The face of the target that the binder covers is mostly helical, with a short loop at one edge. Polar side chains dominate it, a few of them acidic. Between them lie smaller nonpolar patches formed by a tryptophan, a leucine, two alanines and a phenylalanine-proline pair. The target is an AlpA family phage regulatory protein from Burkholderiales, and the sequence shown may be only one of its domains. The binder is a nanobody, which meets this face with its three variable loops, CDR1, CDR2 and CDR3.

Structures and effects alike are computed with a prediction model; nothing here has been measured.

Target sequence: MLDLKDALLRIDVVKQATGLSRATIYRRMKTNDFPAPCRLSARCSRWPAESIRNWIQAQRSLAESV

Starting binder sequence: QVKLEESGGGSVQTGGSLRLTCAASGRTIEYFNVGWFRQAPGKEREFVSGIRWDGRRYGYADSVKGRFTISRDNAKNTVDLQMNSLKPEDTAIYYCAATVGGDEPRRPEDFKYWGQGTQVTVSS

Folding the sequences together gives this model.
Amino acid sequence: MLDLKDALLRIDVVKQATGLSRATIYRRMKTNDFPAPCRLSARCSRWPAESIRNWIQAQRSLAESV
Amino acid sequence: QVKLEESGGGSVQTGGSLRLTCAASGRTIEYFNVGWFRQAPGKEREFVSGIRWDGRRYGYADSVKGRFTISRDNAKNTVDLQMNSLKPEDTAIYYCAATVGGDEPRRPEDFKYWGQGTQVTVSS
Repeated sequence: MLDLKDALLRIDVVKQATGLSRATIYRRMKTNDFPAPCRLSARCSRWPAESIRNWIQAQRSLAESV
Repeated sequence: QVKLEESGGGSVQTGGSLRLTCAASGRTIEYFNVGWFRQAPGKEREFVSGIRWDGRRYGYADSVKGRFTISRDNAKNTVDLQMNSLKPEDTAIYYCAATVGGDEPRRPEDFKYWGQGTQVTVSS
């Protein structure tokens, strides 16, 4: 069985998983508010699936902080 | 809106040990990268050590390598810095800091949440 927690996700998958636009993702990366990608090449960035999942869980936890 | 509080500071003689604890409240720390920093009088805040959300330790300042160990306990919602073989040059205010983003954040501007600091004084 494929272990998807080790997968490297393309930007389109990251957009679907997070609900963020491409512009928002890159803006948040600039301010260290989003996981850093693994760069496979100058034009090929991928995000570890566990990093994205962790970020999502962190956002859910913060949203419940009220 | 993670609140961080450092404890475990104090005075100790050269060669002694102290264990600093960064306790998070309001929210779980388990999803955060956490770093320890220190600031001696008249100096800039210096990165000491970091630990990622997945438990992977990253970076120790050369001056503390082999003597300090960072660890996390998500069940207790804490991150600790065990400091052994302390020297007078380790005297500083120690700060813990946390952030979600990045890979291995090391600069003060990389961290969003900061504790108030705890004083560590190592006497001759």

Residues are numbered sequentially along each chain as shown, so the nanobody numbers follow no antibody scheme. In the starting model, CDR1 and CDR2 lie along the helices, while CDR3 reaches the loop around target N32 to A36 and also touches target W55 and A58. This starting binder is the first template.

The binder is first altered by W53H/T99L. Its predicted grip on the target is thereby loosened, and the template stands. W53, in CDR2, lies against target E50, S51 and N54; T99, in CDR3, makes only slight contact with target N32. The mutant has no reliable modelled pose, so its new contacts cannot be read. Histidine offers a smaller aromatic surface than tryptophan, which may matter at position 53, but the two changes are not separated.

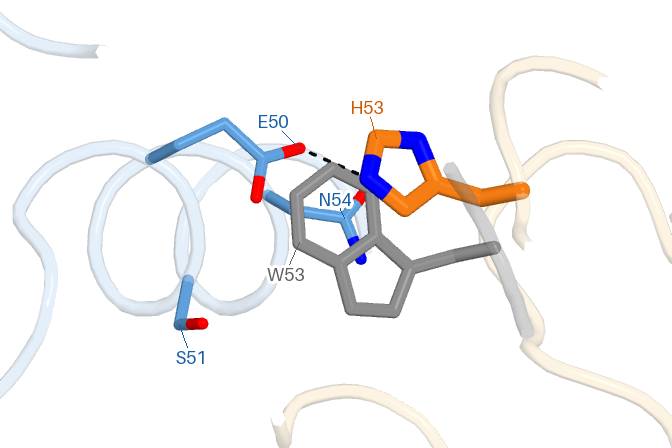
Close-up of W53H, with the old side chain in gray, the new one in orange and target residues E50, S51 and N54 in blue. Each close-up shows one of several predicted models, with close polar atoms joined by dashes; some don't hold up in repeat predictions, and the text doesn't count them.

Next to the template, the Y31W/G101P mutant is predicted to bind the target far worse, and it is set aside. Y31, in CDR1, makes a backbone hydrogen bond to target N54 and rests against N54, Q57, A58 and S61. G101, in CDR3, lightly touches target N32 to P35. The model places neither replacement with confidence. Both new side chains are larger than the old ones, so crowding is a possible cause, though which change does the harm stays open.

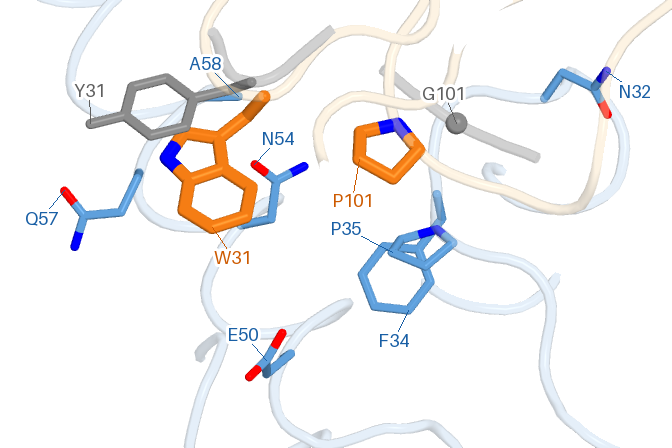
Close-up of Y31W/G101P, laid onto the earlier design's pose, with target residues N32, F34, P35, E50, N54, Q57 and A58.

Introduced into this binder, D110N is a predicted improvement for binding, and the mutant becomes the template. D110, in CDR3, makes a hydrogen bond to target N32. N110 keeps a hydrogen bond to N32, now from its backbone, and its side chain lies against the same residue. The change removes a negative charge close to a target loop that carries the acidic D33, which probably helps. As a single change, it can take the credit alone.

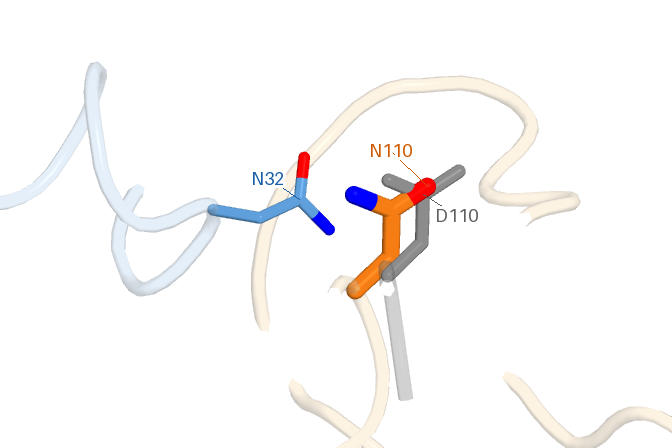
Close-up of D110N beside target residue N32.

The binder is altered by Y31I/Y113N. Its grip on the target is, by prediction, greatly loosened, and the template is kept. Y31 still has its backbone hydrogen bond to target N54 and its contacts with N54, Q57, A58 and S61. Y113, near the end of CDR3, only grazes target L62. No trustworthy pose exists for the mutant. Isoleucine lacks both the aromatic ring and the hydroxyl of tyrosine, a plausible loss on a surface that mixes polar and nonpolar groups, but Y113N may contribute.

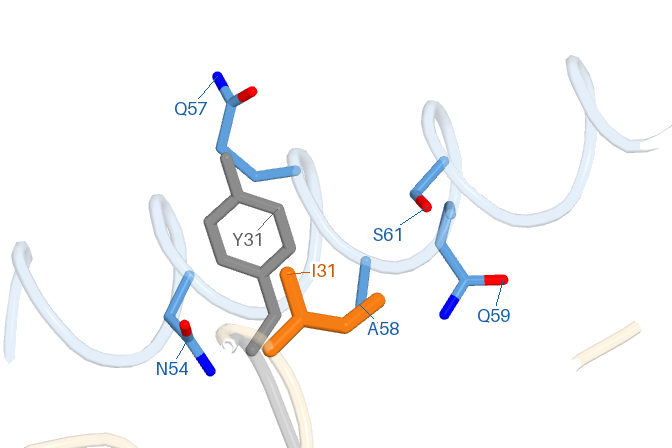
Close-up of Y31I, laid onto the earlier design's pose, with target residues N54, Q57, A58, Q59 and S61.

Next to the template, the R27L/T99Y mutant is predicted to bind the target better, and it becomes the new template. In CDR1, R27 makes side-chain hydrogen bonds to S61 and S65 of the target and lies against L62 and S65; L27 keeps only the contact with L62. In CDR3, T99 barely reaches target N32 and D33, whereas Y99 lies firmly against N32. Nearby, G26 and T28 gain backbone hydrogen bonds to target S65 and S61, and F32 gains contact with A58 as V100 loses it. The larger Y99 probably covers more of N32, but the gain belongs to the pair.

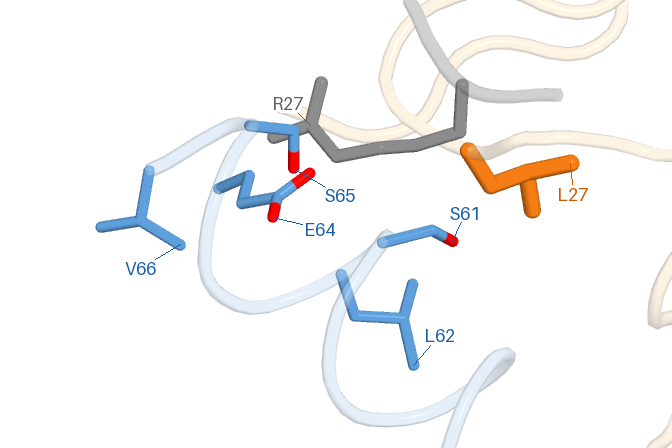
Close-up of R27L with target residues S61, L62, E64, S65 and V66.

Introduced into this binder, V100T is a neutral change for binding, as far as the model can tell, and the template is retained. V100, in CDR3, rests against target D33 and W55. T100 instead makes a side-chain hydrogen bond to the backbone of D33, while N110 loses its backbone hydrogen bond to target N32. Threonine is close to valine in size but carries a hydroxyl, so a polar contact seems to replace a nonpolar one at no net cost.

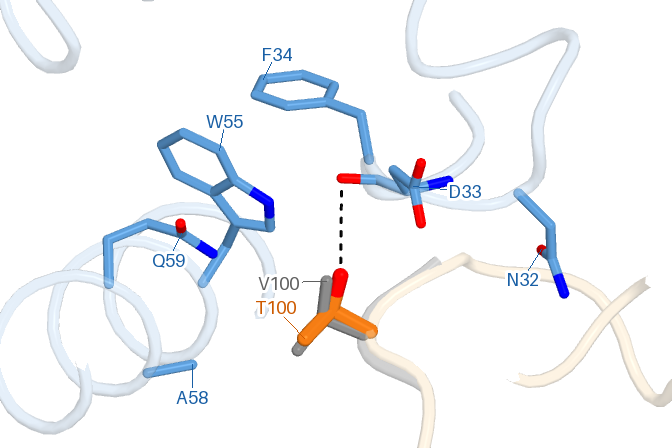
Close-up of V100T with target residues N32, D33, F34, W55, A58 and Q59.

The binder is altered by G26H/Y99T. Its predicted grip on the target is thereby kept about as it was, and the template does not change. H26, in CDR1, retains the backbone hydrogen bond of G26 to target S65 and adds side-chain contact with it. T99 gives up the broad contact of Y99 with target N32 but makes a side-chain hydrogen bond to its backbone. T28 gains a hydrogen bond to target S61 and V100 touches A58, while L27 and Y113 both lose L62. Gains and losses appear to balance, though either change could be masking the other.

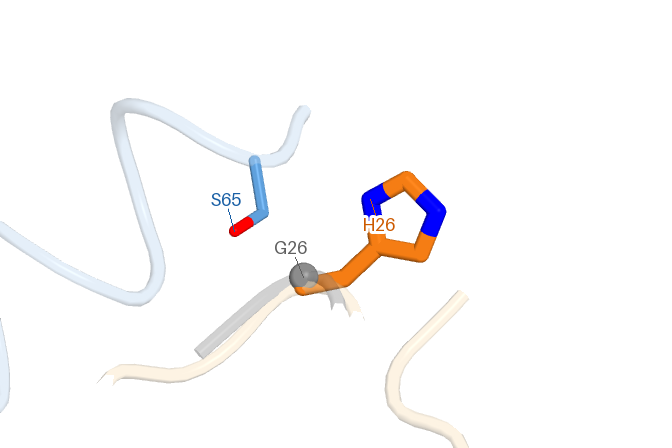
Close-up of G26H beside target residue S65.

Next to the template, the F32H/Y113L mutant is predicted to bind the target far worse, and it goes no further. F32, in CDR1, lies against target A58 and L62, and Y113 also rests on L62. The mutant's pose is too uncertain to show what replaces these contacts. Histidine is more polar than phenylalanine and probably suits the nonpolar A58 and L62 less well, but the part played by Y113L is unknown.

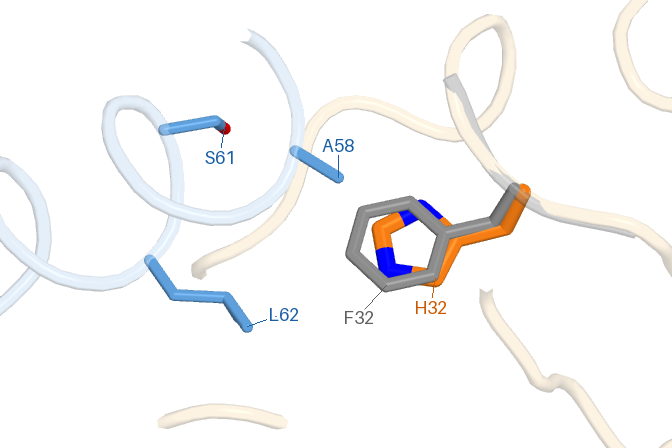
Close-up of F32H with target residues A58, S61 and L62.

Introduced into this binder, F32L is a predicted setback for binding, and the template stays in place. This time position 32 changes alone. F32 touches target A58 and L62; L32 holds no lasting contact with the target. L27 and V100 pick up A58, and G102 pairs backbone to backbone with target A36. Against that, T28 loses its backbone hydrogen bond to target S61, and Y31 loses both its backbone hydrogen bond to N54 and its contact there. Leucine is nonpolar too, so greasiness alone seems not to be enough; the aromatic ring probably matters.

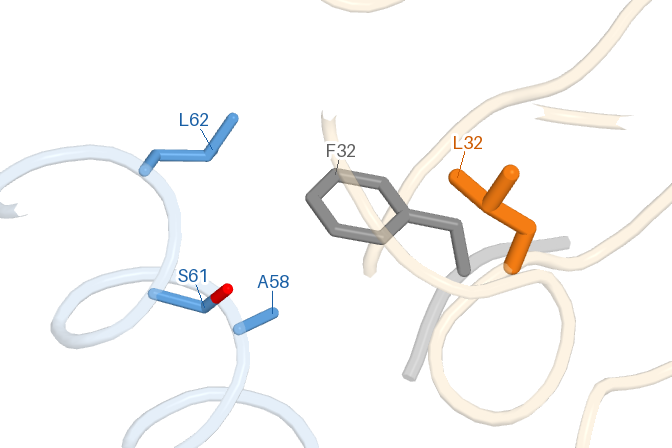
Close-up of F32L with target residues A58, S61 and L62.

The binder is altered by Y99L/V100L. Its grip on the target is loosened, according to the prediction, and the template holds. L99 still lies against target N32, as Y99 does. L100 keeps W55, trades D33 for A58 and Q59, and so gains nonpolar contact. N110 loses its backbone hydrogen bond to target N32, but the same loss accompanies V100T without a penalty. The contacts therefore do not explain the result, and the two changes cannot be told apart.

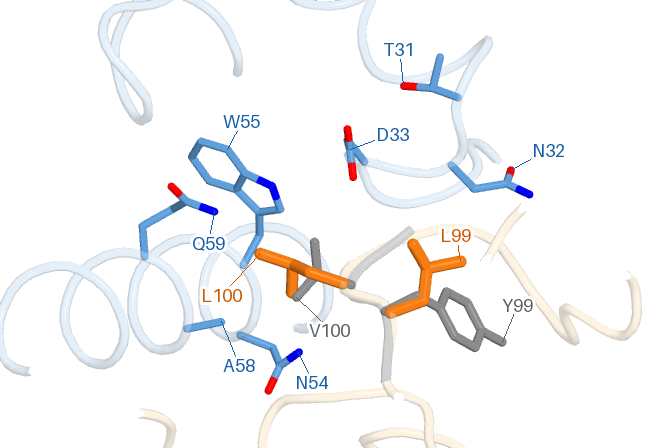
Close-up of Y99L/V100L with target residues T31, N32, D33, N54, W55, A58 and Q59.

Next to the template, the W53N/V100D mutant is predicted to bind the target far worse, and it is not carried forward. In CDR2, W53 lies against target E50 and N54; in CDR3, V100 meets D33 and W55. The mutant yields no dependable pose. Aspartate at position 100 would put a negative charge near the acidic D33, a likely source of repulsion, while W53N removes a large aromatic surface. Either change, or both, could be to blame.

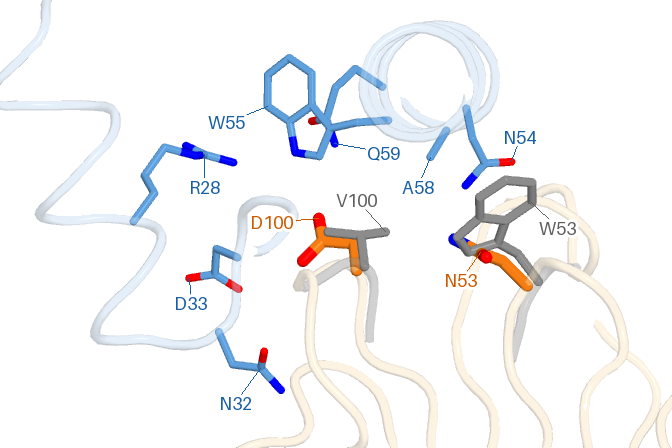
Close-up of W53N/V100D, laid onto the earlier design's pose, with target residues R28, N32, D33, N54, W55, A58 and Q59.

Introduced into this binder, G101Q is a severe predicted setback for binding, and the template is unchanged. G101, in CDR3, pairs backbone to backbone with target N32. Q101 loses that pairing and lies against F34 and P35 instead. Y99 gains a side-chain hydrogen bond to the backbone of N32 and V100 touches A58, but L27 loses L62, V100 loses D33 and N110 loses its backbone hydrogen bond to N32. The likeliest reason is size: glutamine brings a long side chain to a place where glycine has none.

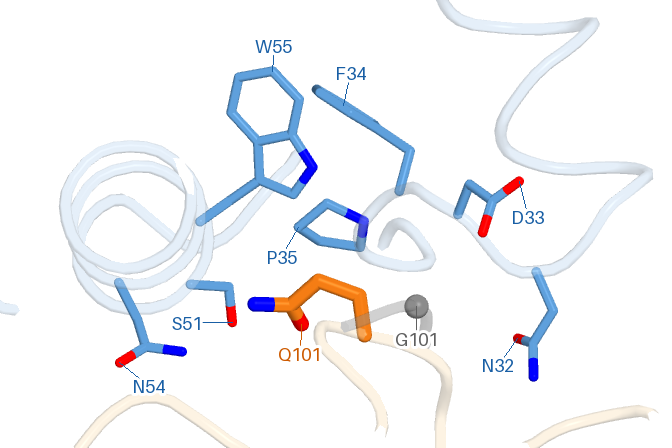
Close-up of G101Q with target residues N32, D33, F34, P35, S51, N54 and W55.

The binder is altered by Y31T/G102R. Its grip on the target is greatly loosened in the prediction, and the template remains. Y31 contributes a backbone hydrogen bond to target N54 and contacts with N54, Q57 and A58; G102, in CDR3, makes a backbone hydrogen bond to target N32. No contacts can be assigned to the replacements with confidence. Threonine keeps a hydroxyl but loses the ring, and arginine adds great bulk at a glycine, so both are suspects.

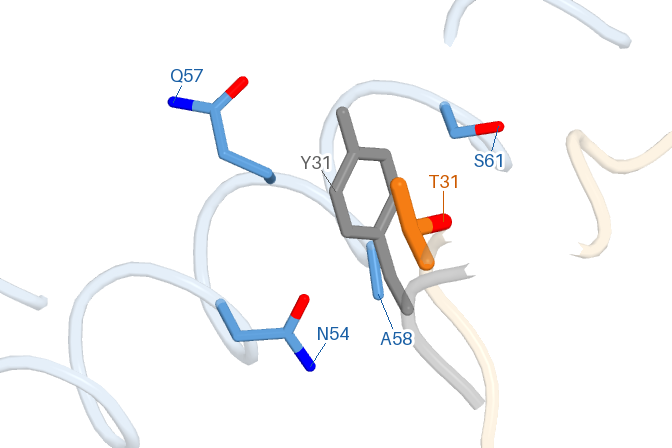
Close-up of Y31T with target residues N54, Q57, A58 and S61.

Next to the template, the F32I/G102I mutant is predicted to bind the target far worse, and it is dropped. F32 covers target A58 and L62, and G102 makes its backbone hydrogen bond to N32. The modelled pose is again unreliable. Isoleucine is nonpolar but not aromatic, so I32 may fall short as L32 does, while I102 adds a side chain where there was none. The shares of the two are unresolved.

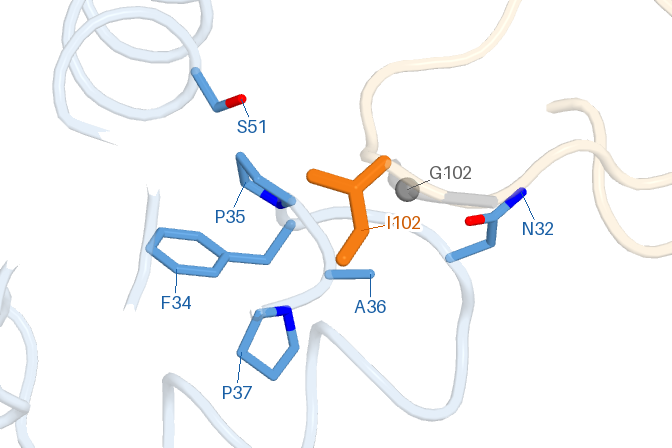
Close-up of G102I, laid onto the earlier design's pose, with target residues N32, F34, P35, A36, P37 and S51.

Introduced into this binder, L27R/F111Y is a predicted improvement for binding, and the mutant becomes the template. L27 touches target L62; R27 makes a side-chain hydrogen bond to the backbone of S61 and rests against S65. Position 111, in CDR3, has no lasting target contact before or after. V100 gains A58, G102 pairs backbone to backbone with N32, and E104 adds a backbone hydrogen bond to N32. The backbone hydrogen bonds of G26 and T28 to S65 and S61 disappear, as does the contact of F32 with A58. Arginine's polar group probably suits the serines, but F111Y may also contribute.

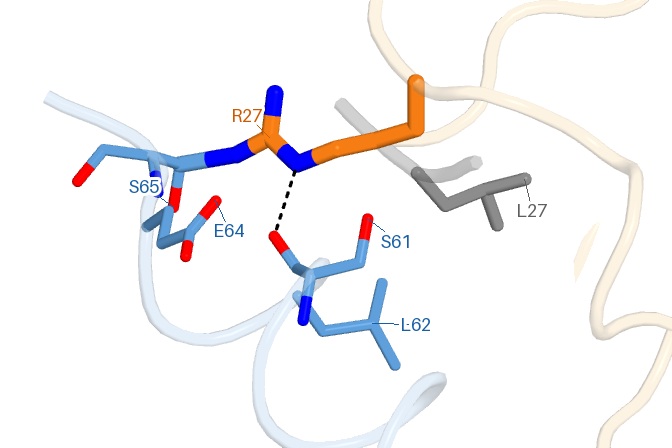
Close-up of L27R with target residues S61, L62, E64 and S65.

The binder is altered by N110D. Its predicted grip on the target is thereby greatly loosened, and the template is kept. N110 lies against target N32; D110 scarcely meets it. Y99 and G101 gain contacts with N32, and V100 with D33, but V100 loses A58, and both the backbone pairing of G102 and the backbone hydrogen bond of E104 to N32 are lost. This single change reverses D110N and agrees with it: a negative charge here seems unwelcome near D33.

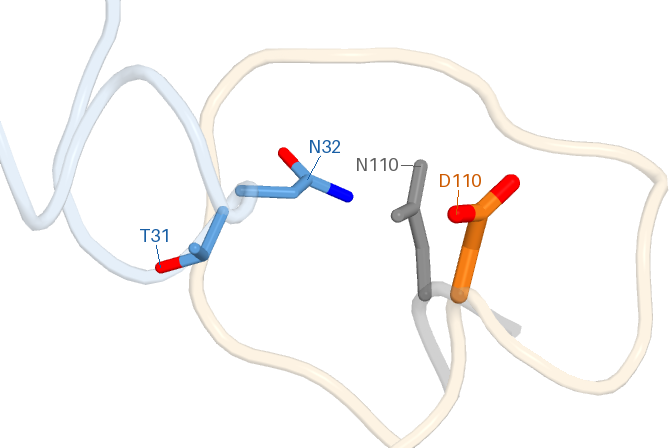
Close-up of N110D with target residues T31 and N32.

Next to the template, the G101L mutant is predicted to bind the target far worse, and the template stands. G101 only skims target N32 to P35, and the pose of L101 is not reliable enough to read. Leucine is nonpolar where glutamine is polar, yet both fail as single changes, so added bulk is the probable common fault.

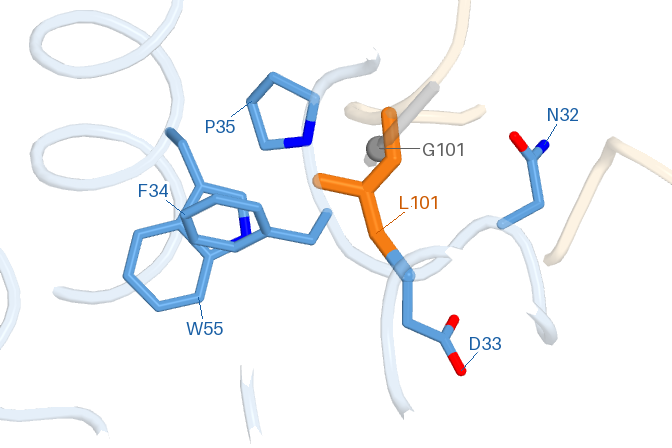
Close-up of G101L with target residues N32, D33, F34, P35 and W55.

The best design overall is therefore the L27R/F111Y mutant. It differs from the starting binder by T99Y, D110N and F111Y, with position 27 back to arginine, and it is predicted to bind far better than the start.

Final binder sequence: QVKLEESGGGSVQTGGSLRLTCAASGRTIEYFNVGWFRQAPGKEREFVSGIRWDGRRYGYADSVKGRFTISRDNAKNTVDLQMNSLKPEDTAIYYCAAYVGGDEPRRPENYKYWGQGTQVTVSS

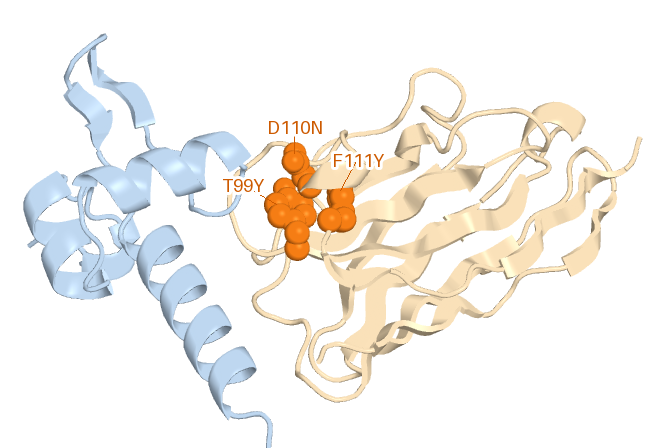
The whole final complex, with the target in pale blue, the binder in pale orange and the side chains that differ from the start as orange spheres.

The predictions favor a binder that spans the helices with aromatic side chains and meets the loop with a slim, largely uncharged stretch of CDR3. In CDR1, F32 should stay phenylalanine: leucine alone weakens the modelled binding, and histidine and isoleucine fail in company with other changes. Y31 is best left as tyrosine, since tryptophan, isoleucine and threonine all accompany large losses, though never alone. W53 in CDR2 likewise appears to need its broad aromatic surface, with the same doubt. Position 27 is less settled, because leucine and arginine each arrive in an improved pair; the final design uses arginine against S61 and S65.

In CDR3, the clearest lessons come from single changes. Position 110 wants asparagine, not aspartate, beside target N32. Position 101 wants glycine, and G102 probably does too, though its replacements were never tried alone. Position 100 accepts valine or threonine; leucine and aspartate appear only in weakened pairs. Tyrosine at position 99 is favored, but threonine may serve. K112 forms a salt bridge with target D33 and is untested, so keeping it is the cautious choice. What to avoid is bulk at the CDR3 glycines, new negative charge near D33, and the loss of aromatic surface over the helices.